Researcher: The target is a Rhodococcus protein containing an integration host factor-like helix-two turn-helix domain, and the binder is an antibody Fv.

Target sequence: MARARMLQQLKASQIGVRDVLDAADRDEILARIKVVDLMKSLPGVGPVGAQRLLDGIGIDSARRLGGLRARQRQQLIDATTYPIQWRKKFR

Starting design: VH: QVQLVQSGAEVKKPGSSVKVSCKASGYSFTQKAISWVRQAPGQGLEWIGGIVGYNGGTNYNAKFQGRVTITVDKSTTTAYMELSSLRSEDTAVYFCARHGNHALIRGMDVWGQGTTVTVSS VL: DIQMTQSPSSLSASVGDRVTITCKASQSIGNNLAWYQQKPGKAPKFLIYAASHRASGVPDRFSGSGSGTDFTLTISSLQPEDFATYFCQQAASSGYTFGQGTKLEIK

Numbering each chain sequentially, how does this design sit?

Modeller: All structures and outcomes here are computed predictions, untested by experiment. Target Trp86 lies among VH Ala33, Trp47, Val52, Asn59 and His99 and VL Tyr96. VH Tyr54 rests against target Ile77, Thr81 and Tyr82 and hydrogen bonds to Asp78. CDR-H1 reaches target Arg18, while CDR-H3 extends to target Pro43 and Val45.

Researcher: What does VH Gly50Gln do in CDR-H2?

Modeller: It ranks far lower than the start. The glycine only grazes target Trp86, and with glutamine no reliable binding pose emerges. There may be no room for a side chain beside that ring.

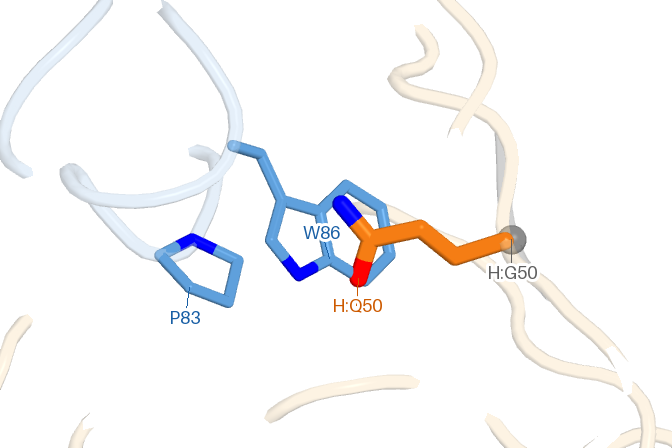
VH Gly50Gln is laid onto the earlier pose near target Pro83 and Trp86, with the old residue gray, the new one orange and the target blue. In every panel, a dashed line is a polar contact in that particular model; a bond that most other predictions lack is treated as absent in the text.

Researcher: And VH His99Leu + Asn101His, in CDR-H3?

Modeller: This pair strongly outperforms the start in silico and becomes the best design so far. VH Leu99 keeps the contact with target Trp86 and adds Pro83, both plausible partners for a nonpolar side chain. VH Asn101 hydrogen bonds to the backbone of target Thr81, whereas His101 bonds to that of Tyr82 and lies along Thr81 to Pro83. Elsewhere, VH Tyr27 and Ser28 engage target Gln14, though VH Ala103 loses its backbone bond to target Ala79. Neither substitution can take the credit alone.

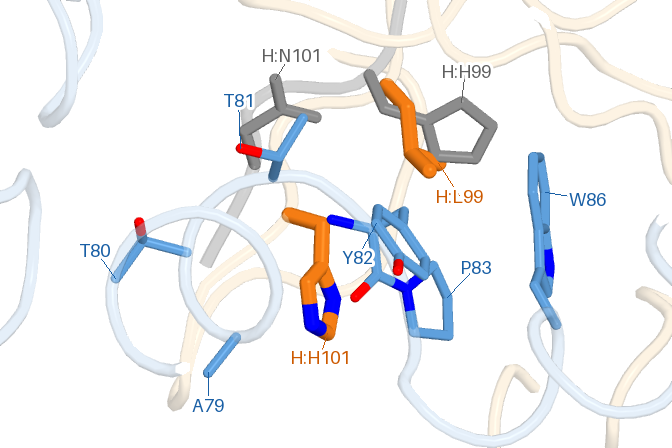
VH His99Leu + Asn101His is shown with target Ala79 to Pro83 and Trp86.

Researcher: With that pair carried forward, what about VH Tyr27Asn in CDR-H1?

Modeller: It is expected to reduce affinity sharply. The tyrosine leans against target Gln14, and the asparagine design cannot be placed with confidence. A small amide probably cannot replace the ring's broad surface.

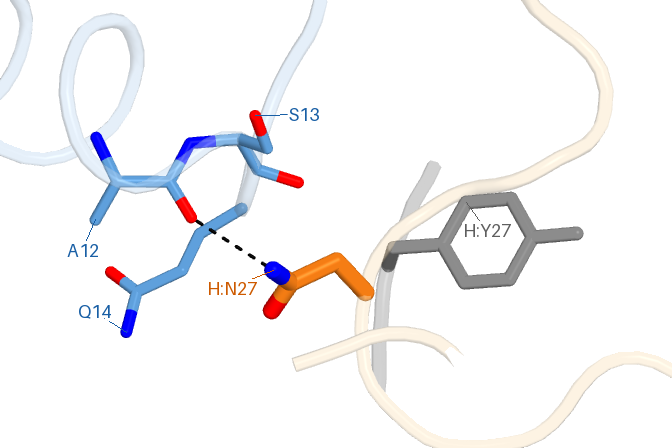
VH Tyr27Asn appears beside target Ala12, Ser13 and Gln14.

Researcher: How does VH Gly57Ile + His101Asn fare?

Modeller: It ranks far lower than the best design so far. In CDR-H2, VH Gly57 only brushes target Phe90, while isoleucine meets Tyr82, Trp86 and Arg87. VH Asn101, however, gives up histidine's packing and its bond to target Tyr82, and CDR-H1 loses its hold on target Gln14 and Asp19. The added nonpolar contact apparently fails to compensate, though either substitution could be responsible.

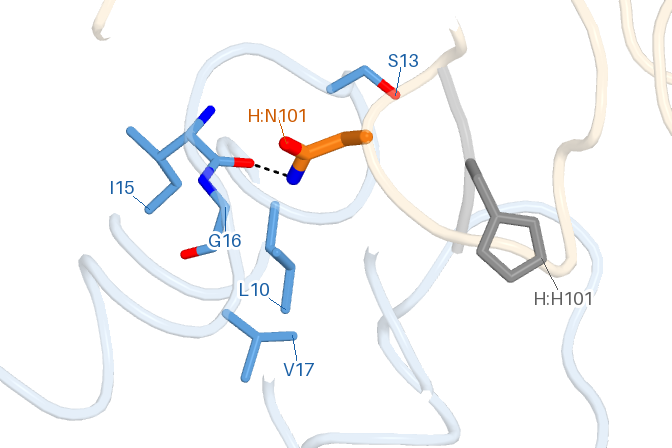
VH His101Asn is shown near target Leu10, Ser13 and Ile15, with the old binder laid onto the new pose.

Researcher: What happens with VH Gly50Lys?

Modeller: Lysine is predicted to destabilize the complex severely. As with glutamine, glycine's faint contact with target Trp86 gives way to an uncertain pose. Similar results for a neutral and a charged side chain suggest crowding, or the cost of burying a polar group.

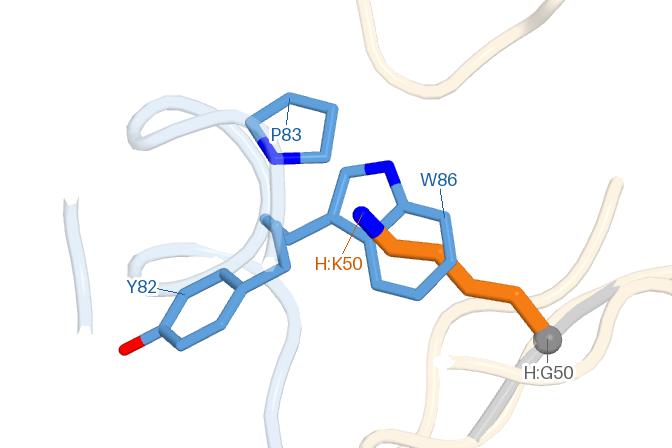
VH Gly50Lys is laid onto the earlier pose beside target Tyr82, Pro83 and Trp86.

Researcher: And VH Leu99Phe?

Modeller: That design underperforms badly in silico. Leucine fits against target Pro83 and Trp86, but phenylalanine yields no dependable pose. Both are nonpolar, so the larger, rigid ring is the likely difficulty.

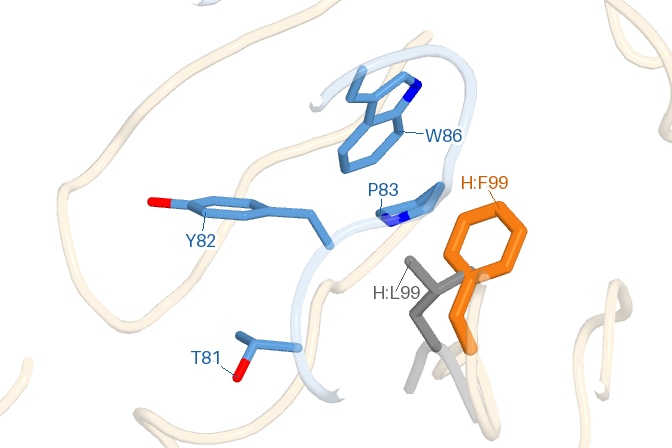
VH Leu99Phe is drawn with target Thr81, Tyr82, Pro83 and Trp86.

Researcher: What about VH Ile51Leu in CDR-H2?

Modeller: The ranking is about the same, and isoleucine stays. Either residue only skims target Trp86. Elsewhere, gains and losses seem to balance: VH Ala103 regains its bond to target Ala79, for example, while VH Leu99 loses target Pro83.

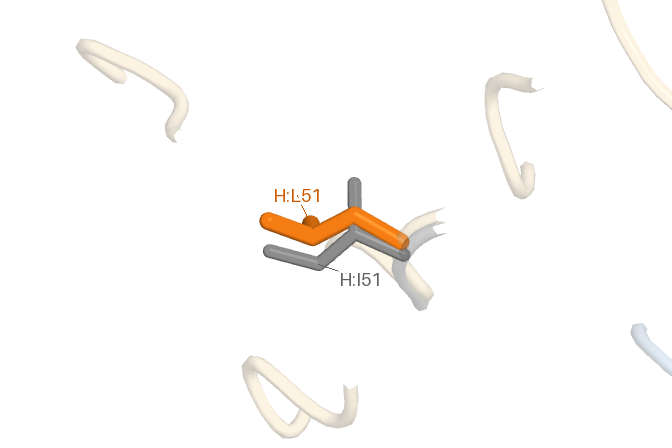
VH Ile51Leu is shown with no target residue close enough to draw.

Researcher: How about VH Tyr54Glu + Leu104Val?

Modeller: Together they are expected to reduce affinity greatly. VH Tyr54 covers target Ile77 and Thr81 and hydrogen bonds to Asp78, while VH Leu104 in CDR-H3 meets target Val45. The new design has no trustworthy pose. Glutamate might repel Asp78 and valine might fall short of Val45, but the effects cannot be separated.

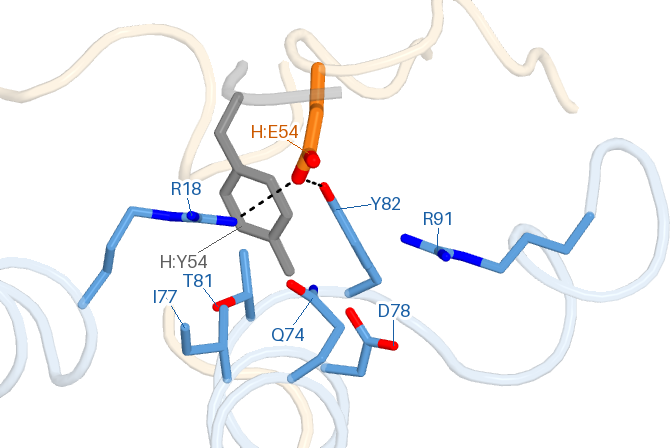
VH Tyr54Glu appears among target residues including Arg18, Ile77, Asp78 and Thr81.

Researcher: What does VH Val52Met do?

Modeller: It ranks much lower. This CDR-H2 valine nestles among target Tyr82, Trp86 and Phe90, and methionine leaves the binding arrangement unresolved. The aromatic cluster may need a compact, branched partner more than a long, flexible one.

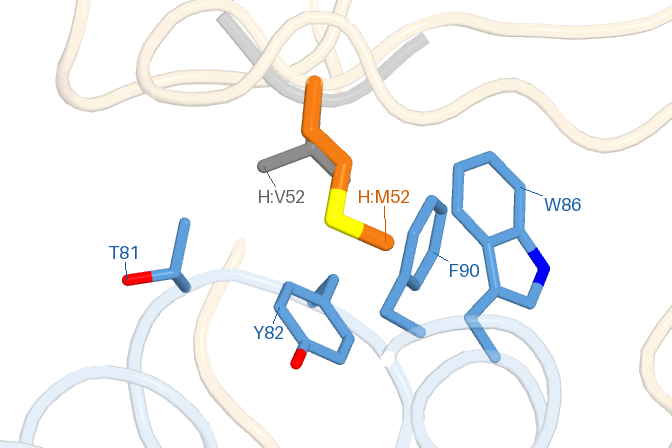
VH Val52Met is shown with target Thr81, Tyr82, Trp86 and Phe90.

Researcher: And VH Tyr27Thr?

Modeller: Threonine underperforms by a wide margin in silico. No convincing pose remains to show what replaces tyrosine's contact with target Gln14. Alongside the asparagine result, this suggests the ring matters, either for that contact or for shaping CDR-H1.

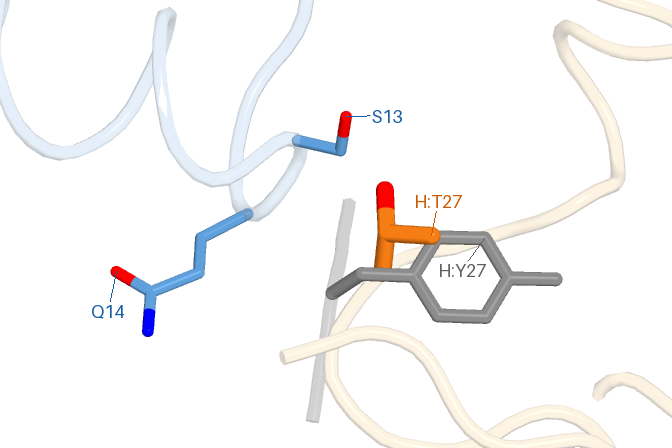
VH Tyr27Thr is drawn beside target Ser13 and Gln14.

Researcher: What about VH Asp109Gln, at the base of CDR-H3?

Modeller: It is predicted to destabilize the complex greatly. Aspartate makes only glancing contact with target Ser13, yet the glutamine design has no settled pose. The target contacts do not explain this; aspartate may support the loop's shape.

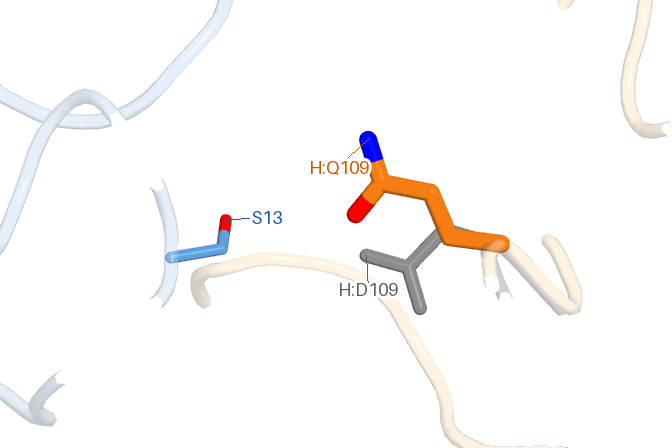
VH Asp109Gln is laid onto the earlier pose near target Ser13.

Researcher: How does VH Gln31Ser fare in CDR-H1?

Modeller: It is expected to enhance affinity substantially, giving a new best design so far. Glutamine lies against target Gly16 and Arg18, whereas serine hydrogen bonds to the Gly16 backbone. The short hydroxyl side chain may let the loops approach more closely. VH Ala103 also regains its bond to target Ala79, although some packing goes, including VH Leu99 against target Pro83 and VH His101 against target Thr81.

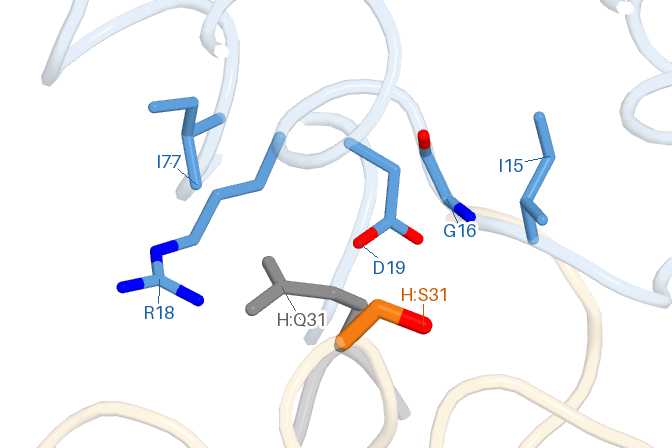
VH Gln31Ser appears with target Ile15, Gly16, Arg18, Asp19 and Ile77.

Researcher: Keeping that serine, what does VH His101Asn do alone?

Modeller: It ranks about level, so histidine stays. In this background histidine rests on target Pro43, while asparagine has only light contacts, including target Leu10 and Ser13. VL Tyr96 picks up target Pro83. Histidine seems dispensable here, though that need not hold for the earlier designs, where it sits differently.

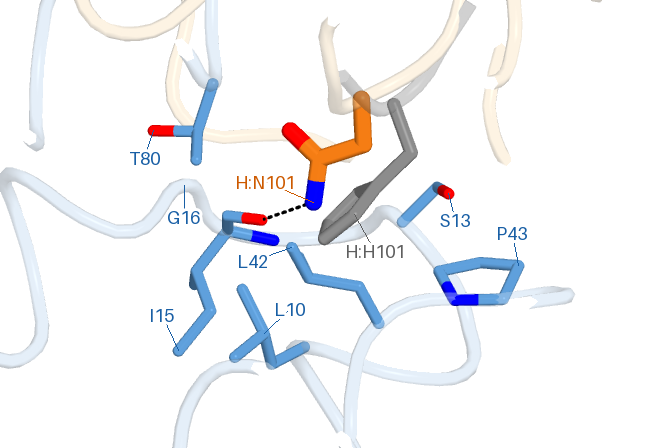
VH His101Asn is shown near target Leu10, Ser13, Leu42, Pro43 and Thr80.

Researcher: And VH Asp109Lys + VL Tyr96Met?

Modeller: The pair ranks far lower. Lysine reverses the charge at VH 109 and loses the faint contact with target Ser13. In CDR-L3, tyrosine presses against target Trp86, which methionine hardly reaches. Either the charge reversal or the lost aromatic packing could be responsible, and VH Leu99 regaining target Pro83 does not make up for it.

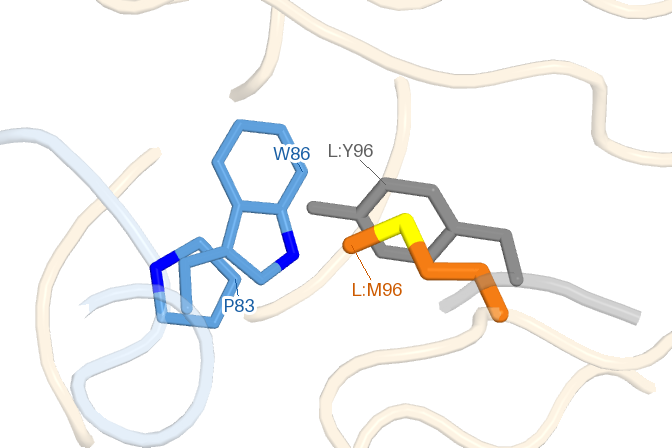
VL Tyr96Met is drawn with target Pro83 and Trp86.

Researcher: What happens with VH Lys32Phe in CDR-H1?

Modeller: It outperforms the best design so far in silico and is carried forward. Lysine only skirts the target loop from Ser13 to Gly16, whereas phenylalanine lies along it, probably offering a flatter, firmer surface with no charge to bury. VH Ser31 switches its hydrogen bond from target Gly16 to Arg18, and VH His102 loses target Val45.

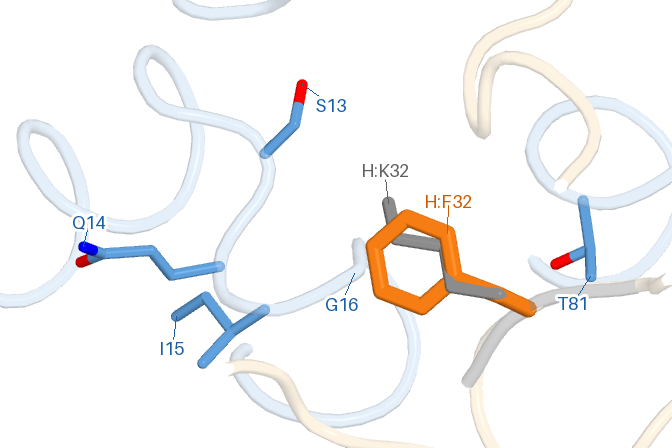
VH Lys32Phe appears beside target Ser13 to Gly16 and Thr81.

Researcher: How about VH Asn59Thr in CDR-H2?

Modeller: Predicted affinity is essentially unchanged, and asparagine stays. Threonine keeps the contact with target Trp86 but loses Lys89. That may be offset by VH Ala33 meeting target Trp86 and VH Thr58 forming a backbone bond with target Arg91.

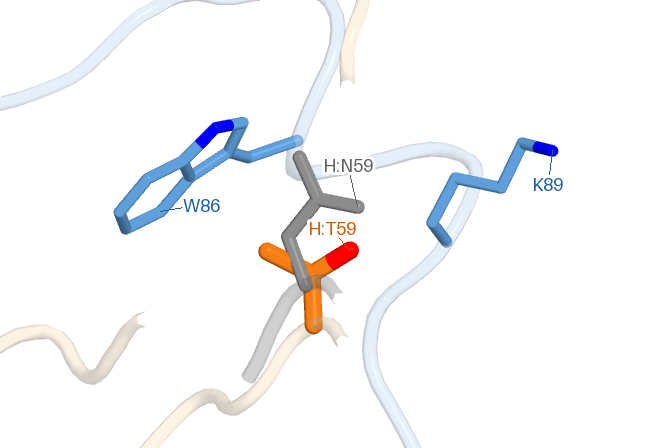
VH Asn59Thr is shown with target Trp86 and Lys89.

Researcher: And VH His101Ser?

Modeller: It performs about equally in silico and is not adopted. Histidine here hydrogen bonds to target Ser13 and the Leu10 backbone, and sits against Ser13 and Pro43. Serine keeps only the Ser13 bond, while VH His102 recovers target Val45. The ring again appears optional.

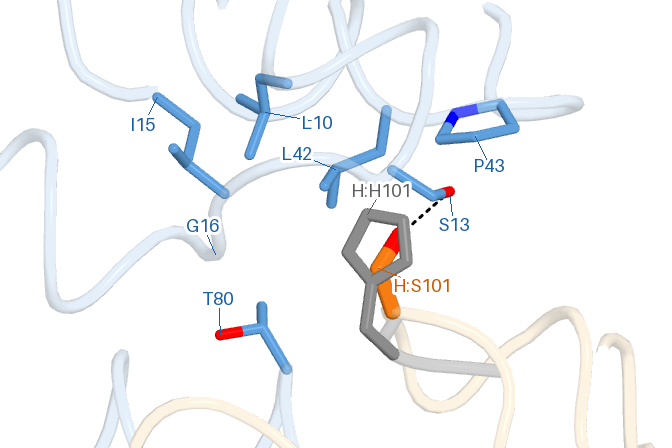
VH His101Ser is drawn near target Leu10, Ser13, Ile15 and Pro43.

Researcher: Which design is best overall?

Modeller: The one carrying VH Gln31Ser + Lys32Phe + His99Leu + Asn101His. It ranks far higher than the start, and its interface is predicted with confidence.

Its sequence is: VH: QVQLVQSGAEVKKPGSSVKVSCKASGYSFTSFAISWVRQAPGQGLEWIGGIVGYNGGTNYNAKFQGRVTITVDKSTTTAYMELSSLRSEDTAVYFCARLGHHALIRGMDVWGQGTTVTVSS VL: DIQMTQSPSSLSASVGDRVTITCKASQSIGNNLAWYQQKPGKAPKFLIYAASHRASGVPDRFSGSGSGTDFTLTISSLQPEDFATYFCQQAASSGYTFGQGTKLEIK

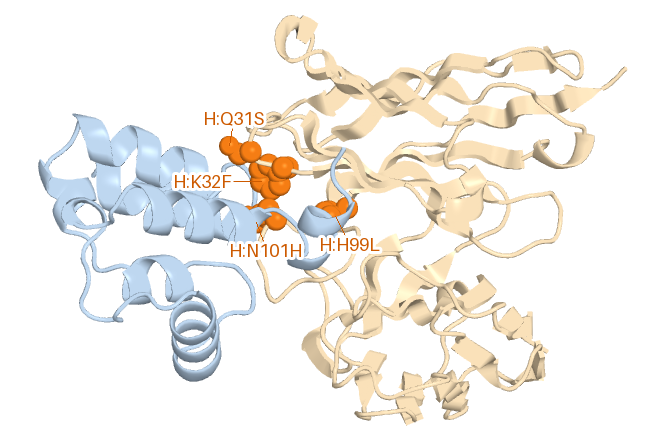
The whole complex shows the target in pale blue and the binder in pale orange, with side chains that differ from the start as orange spheres.

Researcher: What does this target want from a binder?

Modeller: The predictions favor a close, largely nonpolar fit around target Trp86: compact valine at VH 52, leucine at VH 99, glycine leaving room at VH 50, and the rings of VH Trp47 and VL Tyr96. Nearby, VH Tyr54 supplies both packing and hydrogen bonds around target Asp78. The case for those three rings rests on contacts or paired substitutions only.

Along target Ser13 to Asp19, the predictions favor aromatic side chains at VH 27 and 32 and a small hydrogen-bonding one at VH 31. There is latitude for leucine at VH 51, threonine at VH 59 and, with VH Ser31 present, asparagine or serine at VH 101.

They disfavor long polar side chains at VH 50, methionine at VH 52, phenylalanine at VH 99 and small polar residues at VH 27. They also favor keeping VH Asp109, which, like VH Gly50, appears to matter despite making little contact with the target.